Designing a nanobody against the HscB C-terminal domain-containing protein

The target is the iron-sulfur cluster co-chaperone HscB C-terminal domain-containing protein from Bacteroidota: MNEFTDTNMGNYFELYEMPVSFHPDAAAVKQKFYALSKQFHPDRFAQAEESTKAEALQKAAMNNEAFKILGDPDKTMAYILRINHLLEEEEKYNLPPEFLMEMMELNEAVSDYEDDPDNTLFKNQAEQELSAQLDSWNNELAPLLSEFEKEGSGKDILIKIKDFYFRKKYLLRIRERLTTFASR

The starting nanobody, numbered sequentially along its chain like the target, is: QVQLQESGGGSVQAGGSLKLSCAASGRTRPFITMGWFRQAPGQDREFVATITKGGGTNYADSVKGRFTISRDNAKNTGYLQMNSLKPEDTAVYYCAASDLYVEYNEDYFPYWGQGTQVTVSS

The two are predicted to dock like this:
Amino acid sequence: MNEFTDTNMGNYFELYEMPVSFHPDAAAVKQKFYALSKQFHPDRFAQAEESTKAEALQKAAMNNEAFKILGDPDKTMAYILRINHLLEEEEKYNLPPEFLMEMMELNEAVSDYEDDPDNTLFKNQAEQELSAQLDSWNNELAPLLSEFEKEGSGKDILIKIKDFYFRKKYLLRIRERLTTFASR
Amino acid sequence: QVQLQESGGGSVQAGGSLKLSCAASGRTRPFITMGWFRQAPGQDREFVATITKGGGTNYADSVKGRFTISRDNAKNTGYLQMNSLKPEDTAVYYCAASDLYVEYNEDYFPYWGQGTQVTVSS
């Protein structure tokens, strides 16, 4: 369901009867997916009224999407931000100056490797710098995720988490650039 | 001091072609990203195209298929080949460069040229 997604359908966490989490338990997600796939299979509703058949089909489609989203931490983060109206399609986002300074250093390390591709030290340095940035991202994000899960946490913490979503998006673009270059 | 200088602007009839160049001076290391932006009178400056040192490109939807961005890393020079020009392409075209990977966001470009006028008459 894509055109009329506001409404009383609930969200994927409600569908799976799980609390909102940026890292939903993978085994629980998988268990709910299989259970709902069986429960809402179209063949089980062949004798039902048209409104009941339509509801079952809608739930089956929602189940497939929920499994896809909640099985991927990056998609889960985007989803939580989106249902809280904090993420716009094709949004321009300005990253903090301190992060941009680190990105200039990372870009320089990748560029040094691109300028001298046979130099394994430059390749290793670029990969190590990218890994360190992803580790720093995880370490700085973790307390924000813990704070969000506390009762009374509000939109202010999600705004901070949104910043980390866009930081990782930038880092993943650099990873893609580095990976693509290395496979040449 | 790093400077960017655009050239190749001018007047052309609709359907015509122009090739813009952007030469960087004051630096020998190629930029991570070079880009082109444009500003028509009374409008905000808008993204046209970017190209990375490794050759990855991005284009605004309004110019896809008609414009081609390229670069020569040895000469530290960027190019914008503009084909099938339309009156709505009339603008001042600015070259920009960055040591960041940039897809379209002009705020990530610290270096800018002075601009070159492109005028497309019907």
């Amino acid at each position: 369901m894509n055109e009329f997604t506001d409404t009383n359908m609930g969200n994927y966490f409600e569908l799976y009867e799980m609390p909102v989490s940026f890292h939903p338990d993978a085994a629980a997600v998988k268990q709910k997916f299989y259970a709902l796939s069986k429960q809402f299979h179209p063949d089980r509703f062949a004798q039902a009224e048209e409104s009941t058949k339509a509801e079952a089909l809608q739930k089956a489609a929602m189940n497939n999407e929920a499994f896809k989203i909640l099985g991927d931490p990056d998609k889960t983060m985007a989803y939580i931000l989106r249902i809280n109206h904090l993420l716009e399609e094709e949004e321009k986002y300005n990253l903090p100056p301190e992060f941009l300074m680190e990105m200039m250093e990372l870009n320089e390390a990748v560029s040094d490797y691109e300028d001298d591709p046979d130099n394994t030290l430059f390749k290793n340095q670029a990969e190590q710098e990218l890994s360190a940035q992803l580790d720093s991202w995880n370490n700085e994000l973790a307390p924000l995720l813990s704070e969000f899960e506390k009762e009374g946490s509000g939109k202010d913490i999600l705004i901070k988490i949104k910043d980390f979503y866009f930081r990782k998006k930038y880092l993943l673009r650099i990873r893609e650039r580095l990976t693509t270059f290395a496979s040449r | 001091q790093v400077q960017l200088q655009e050239s190749g602007g001018g007047s052309v009839q609709a359907g015509g072609s122009l090739k813009l160049s952007c030469a960087a001076s004051g630096r020998t290391r190629p930029f991570i990203t070079m880009g082109w932006f444009r500003q028509a009178p009374g409008q905000d400056r808008e993204f046209v195209a970017t190209i990375t040192k490794g050759g990855g490109t991005n284009y605004a939807d309004s110019v896809k298929g008609r414009f081609t961005i390229s670069r020569d890393n040895a000469k530290n020079t960027g190019y914008l080949q503009m084909n099938s020009l339309k009156p709505e392409d009339t603008a001042v075209y600015y070259c920009a460069a960055s040591d960041l990977y940039v897809e379209y966001n002009e705020d990530y470009f610290p270096y800018w040229g002075q601009g070159t006028q492109v005028t497309v008459s019907s």

All structures and effects on binding described here come from computation rather than measurement.

We begin with I32Y in CDR1 and D99E in CDR3, which together are expected to reduce affinity. In the starting design, our first incumbent, I32 grazes target N107, S111 and R177, while D99 brushes target M104 and N107. Both replacements are larger and might crowd this surface, but the variant has no reliable docked structure in which to check.

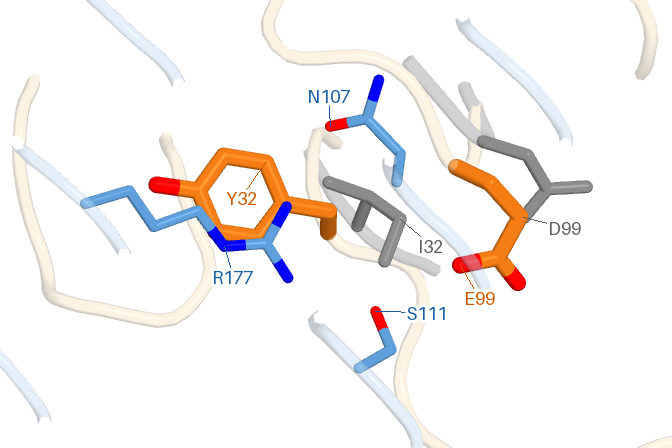
I32Y and D99E near target N107, S111 and R177, with old side chains in gray, new ones in orange and target residues in blue. Dashes in these pictures mark polar contacts in a single prediction; only those that persist from model to model count as bonds in the text.

The next variant, N105T with Y108W in CDR3, is expected to reduce affinity. Binder N105 hydrogen-bonds to target N94, and Y108 hydrogen-bonds to the backbone of target Y93 and L95 while resting on target L100. Threonine has a shorter reach and tryptophan lacks the hydroxyl, so either could loosen the hold on this target loop. The new contacts cannot be modelled with confidence.

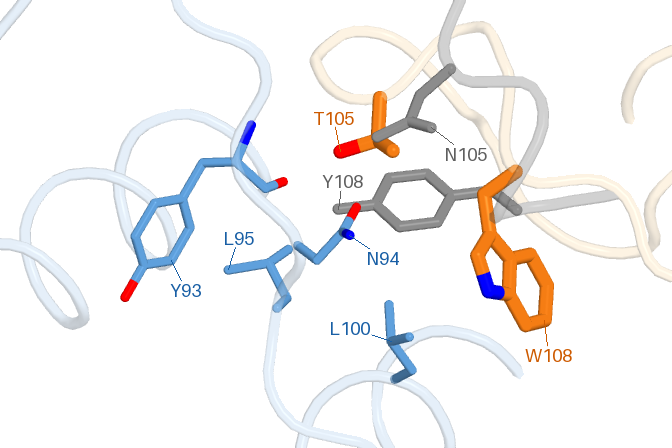
Y108W and N105T laid onto the earlier design's pose, with target Y93, N94, L95 and L100.

For D99V with L100I, we expect reduced affinity. The binder's L100 lies against target M103 and M104, a greasy patch suited to leucine. Both edits introduce branching close to the backbone, which may sit poorly in this part of CDR3, though the variant's placement is too uncertain to tell.

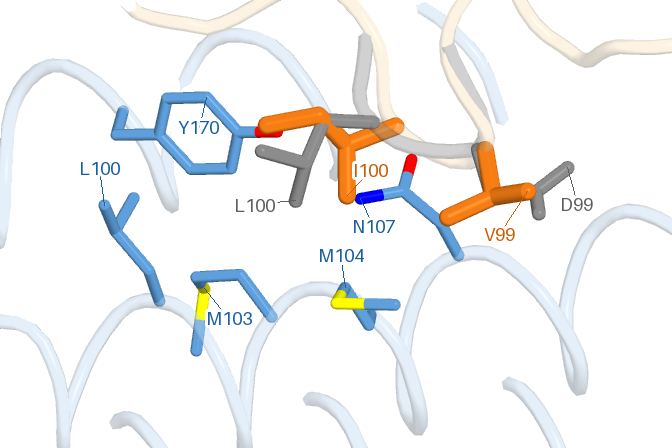
L100I and D99V laid onto the earlier design's pose, with target L100, M103, M104, N107 and Y170.

Shrinking two side chains, with I32A and L100A, is also expected to reduce affinity. No dependable pose emerges. Alanine would probably give up both the light touch of binder I32 and the packing of binder L100 on the target's methionines, leaving less nonpolar surface buried.

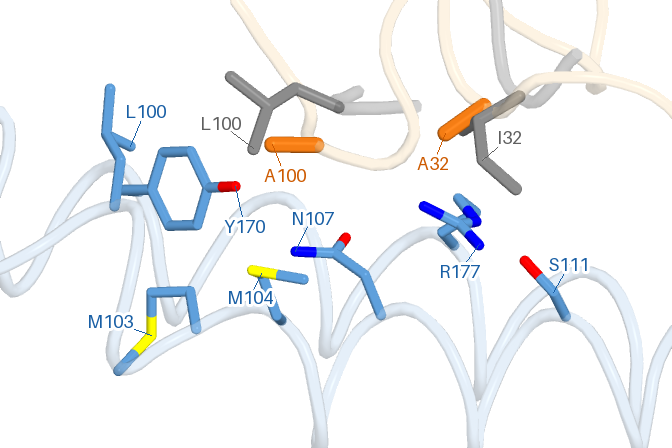
L100A and I32A with target L100, M103, M104, N107, S111, Y170 and R177.

Combining I32F, Y101D and P110S is expected to reduce affinity. Binder Y101 hydrogen-bonds through its backbone to target N107 and Y170 and leans on target R173, whereas P110 in CDR3 has no consistent contact. The variant removes one ring, adds another and frees a backbone constrained by proline. With no trustworthy complex, we cannot separate these effects.

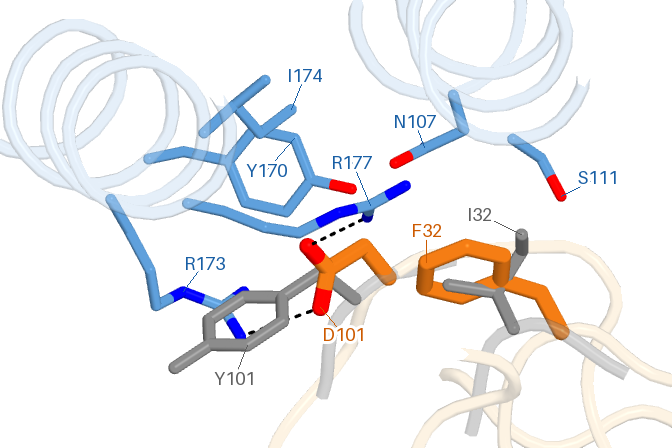
Y101D and I32F with target N107, S111, Y170, R173, I174 and R177.

Next come K53N in CDR2 and D99L, and affinity is expected to fall. Binder K53 hydrogen-bonds to target S111 and forms a salt bridge with target D115. Asparagine cannot supply that charge, and leucine puts a nonpolar group where D99 skims the target. Losing the salt bridge is a plausible cause, but the binding mode is unresolved.

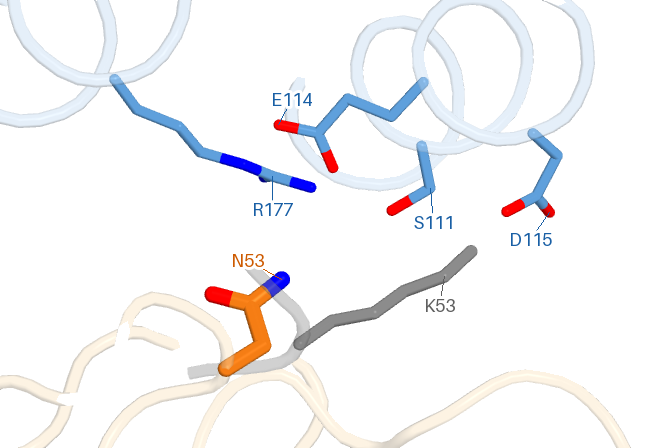
K53N with target S111, E114, D115 and R177.

The variant carrying G54K, L100F and Y108F is expected to reduce affinity. Binder G54, in CDR2, has no steady partner. The two phenylalanines replace the leucine on the target's methionines and the tyrosine bonded to its loop backbone. Added bulk or the missing hydroxyl could matter, although again the nanobody cannot be placed reliably.

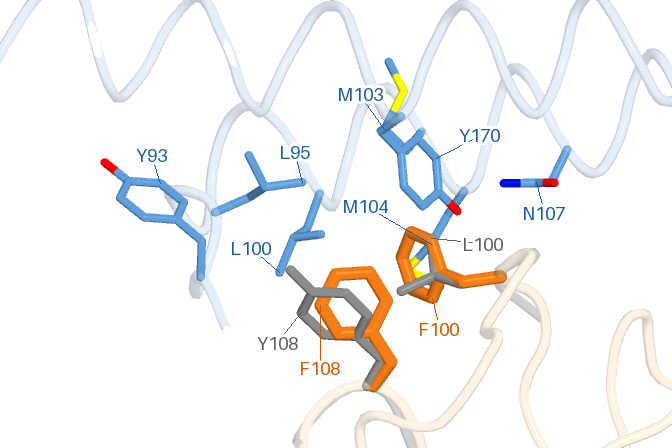
L100F and Y108F laid onto the earlier design's pose, with target Y93, L95, L100, M103, M104, N107 and Y170.

Now take D99G with N105F, a pair expected to enhance affinity greatly. Binder position 105 trades its hydrogen bond to target N94 for a ring lying across target K92, Y93 and N94, while G99 only grazes target N107. Elsewhere, binder I32, K53 and L100 gain packing on target S111, E114 and N107 respectively, and binder L100 and E103 stop packing on target M103 and R173. The ring's broad contact is an attractive explanation, but glycine may also let CDR3 settle differently. This variant becomes the incumbent.

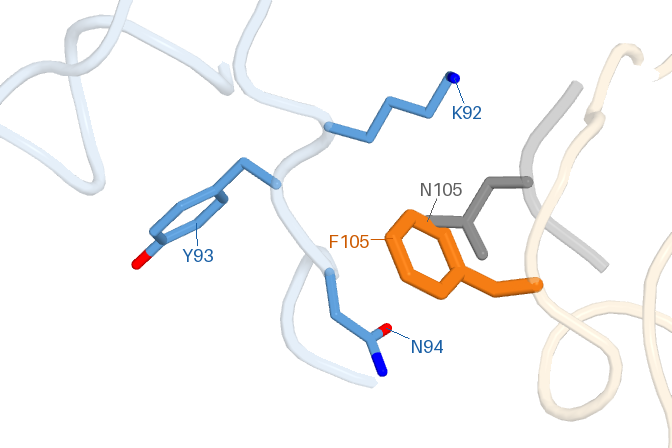
N105F with target K92, Y93 and N94.

On that background, K53T with Y101D is expected to reduce affinity. Binder T53 hydrogen-bonds to target E114, but lysine's links to target S111 and D115 are gone. The incumbent's Y101 packs on target N107, V110, I174 and R177 and hydrogen-bonds to E114. D101 keeps the backbone bonds and the I174 contact, and exchanges the rest chiefly for salt bridges with target R173 and R177. Those new charge pairs apparently do not cover the combined losses.

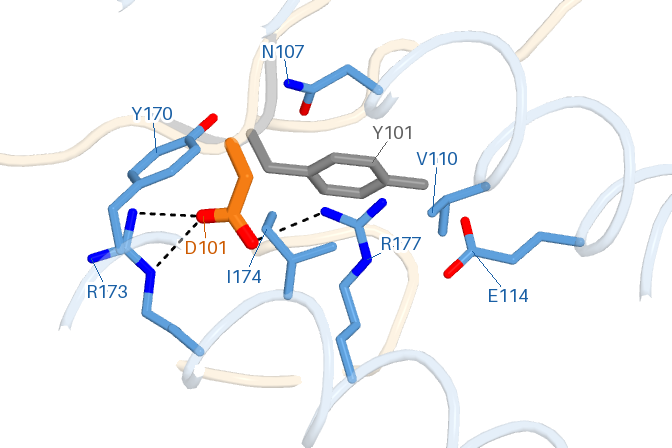
Y101D with target N107, V110, E114, Y170, R173, I174 and R177.

Pairing Y101D with G54V is expected to leave affinity about the same, so the incumbent stays. Binder D101 again bridges the two target arginines. V54 gives up glycine's backbone hydrogen bond to target E114 and packs on target E114, R177 and F181. Comparison with the previous variant suggests that keeping K53, adding V54, or both, makes the difference.

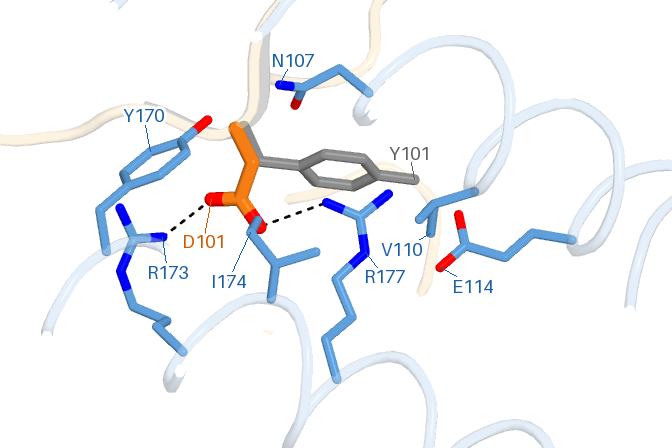
Y101D, in the variant with G54V, beside target N107, V110, E114, Y170, R173, I174 and R177.

The trio G54V, Y101D and E103D is expected to enhance affinity. Binder V54 rests on target E114 and F181, D101 pairs with target R173 and R177, and K53 loses some packing. Only E103D, in CDR3, separates this variant from the previous one, so it earns the credit in this setting. Yet both acids form a salt bridge with target R173, so the contacts leave the gain unexplained. Perhaps the shorter side chain sacrifices less freedom on binding. All three edits enter the incumbent.

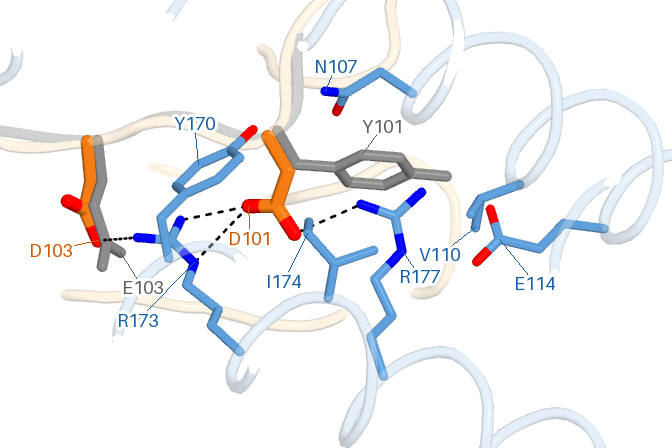
Y101D and E103D with target N107, V110, E114, Y170, R173, I174 and R177.

With T52L, F105S and Y108F, affinity is expected to drop sharply. Binder T52, in CDR2, only brushes target R177, but F105 covers target K92 through N94, and Y108 hydrogen-bonds to target Y93, N94 and L95. Removing the ring from one and the hydroxyl from the other probably weakens both holds on this loop. No convincing pose remains to confirm that.

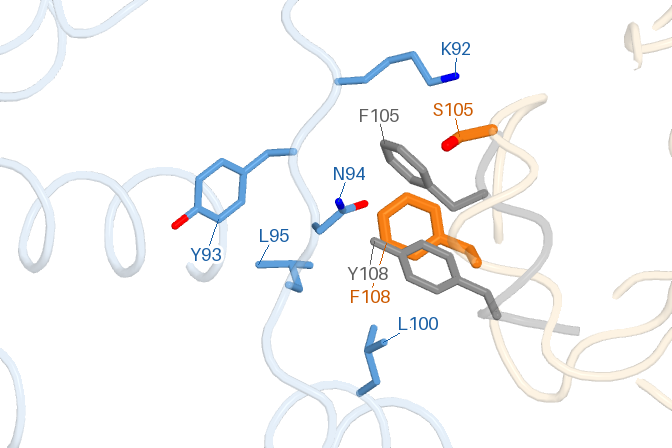
Y108F and F105S with target K92, Y93, N94, L95 and L100.

Putting I32A together with K53T is expected to reduce affinity markedly. Binder A32 loses isoleucine's packing on target N107 and S111 and only skims target R177. T53 bonds to target E114 in place of S111 and D115, and binder R29 also loses its hydrogen bond to S111. The two shorter side chains seem to leave this stretch of target helix poorly held.

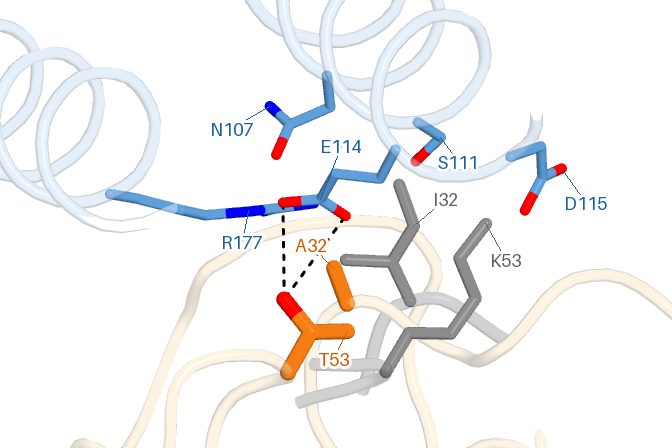
K53T and I32A with target N107, S111, E114, D115 and R177.

We also expect reduced affinity from K53T with G99R. Binder R99 makes promising contacts, packing on target M104 and forming a salt bridge with target E108. However, T53 now hydrogen-bonds to target R177, the bridge to target D115 is lost, and binder D101 stops packing on R177. A salt bridge gained in one place need not repay one lost in another.

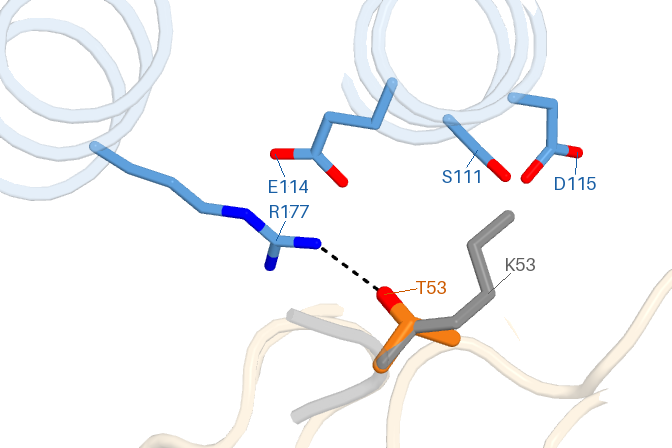
K53T with target S111, E114, D115 and R177.

The edits T52N and G99D are expected to enhance affinity, and both join the incumbent. Before and after, binder position 52 only grazes target R177 and position 99 only grazes target N107. Binder V54 gains packing on R177, but the contacts say little else about the cause. Since aspartate is the original residue at 99, glycine there appears dispensable, which points indirectly to F105 as the source of the earlier large predicted gain.

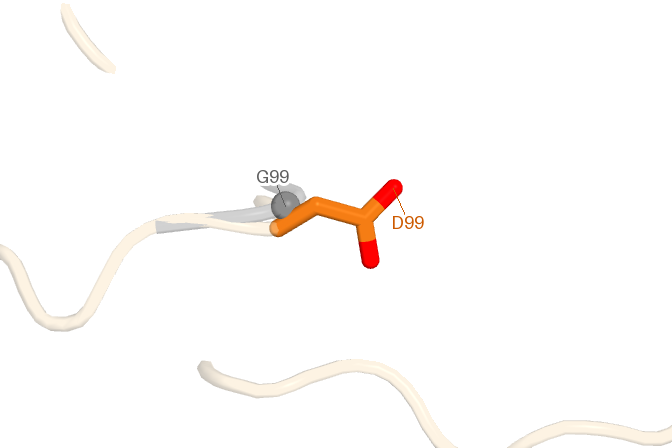
G99D, with no target residue close enough to be drawn.

Introducing D101V and F105S is expected to reduce affinity substantially. Valine cannot reproduce binder D101's salt bridges to target R173 and R177, and serine cannot cover target K92, Y93 and N94 as F105 does. The variant has no credible docked arrangement, and the two likely losses cannot be weighed separately.

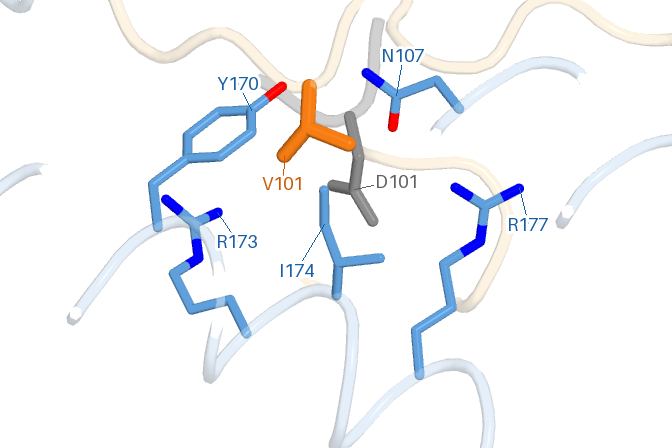
D101V with target N107, Y170, R173, I174 and R177.

The best design overall carries T52N, G54V, Y101D, E103D and N105F. Its interface is modelled with confidence, and it is expected to bind far more tightly than the start. Its sequence is: QVQLQESGGGSVQAGGSLKLSCAASGRTRPFITMGWFRQAPGQDREFVATINKVGGTNYADSVKGRFTISRDNAKNTGYLQMNSLKPEDTAVYYCAASDLDVDYFEDYFPYWGQGTQVTVSS

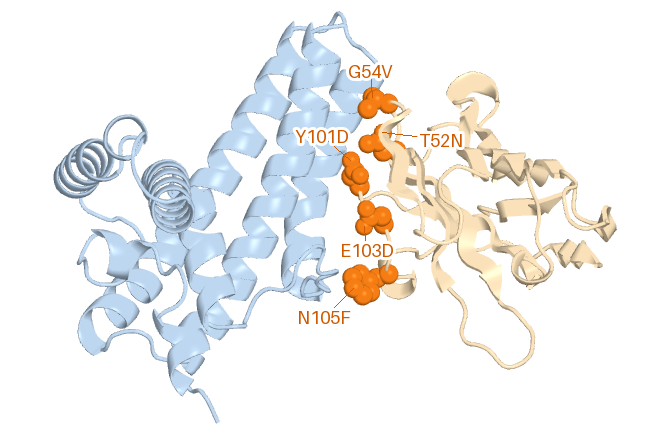
The final complex, with the target in pale blue, the binder in pale orange and side chains that differ from the start as orange spheres.

So what does this target want? The predictions favor matching charges in two regions. Binder R29 and K53 bring long, positive side chains to target S111, D112 and D115, while short acids at binder 101 and 103 meet the target's arginines, R173 for both and R177 for D101. The backbone at 101 also bonds to target N107 and Y170. The acid there pays off only in company, here with V54 and D103.

The predictions also favor aromatic rings on the target loop from K92 to L95: binder Y104 and F105 for packing, and Y108 with its hydroxyl for hydrogen bonds. Medium-sized nonpolar side chains fill in, with binder L100 on target L100, M103, M104 and N107, I32 on target N107 and S111, and V54 on target E114, R177 and F181. Binder 52 and 99 sit at the margin, where asparagine and aspartate are preferred as a pair.

The predictions argue against shortening binder K53, replacing I32, L100 or Y108, putting a small polar residue at 105, or placing a branched or longer side chain at 99. Each of those changes appears only alongside other edits, so they are patterns to heed rather than isolated effects.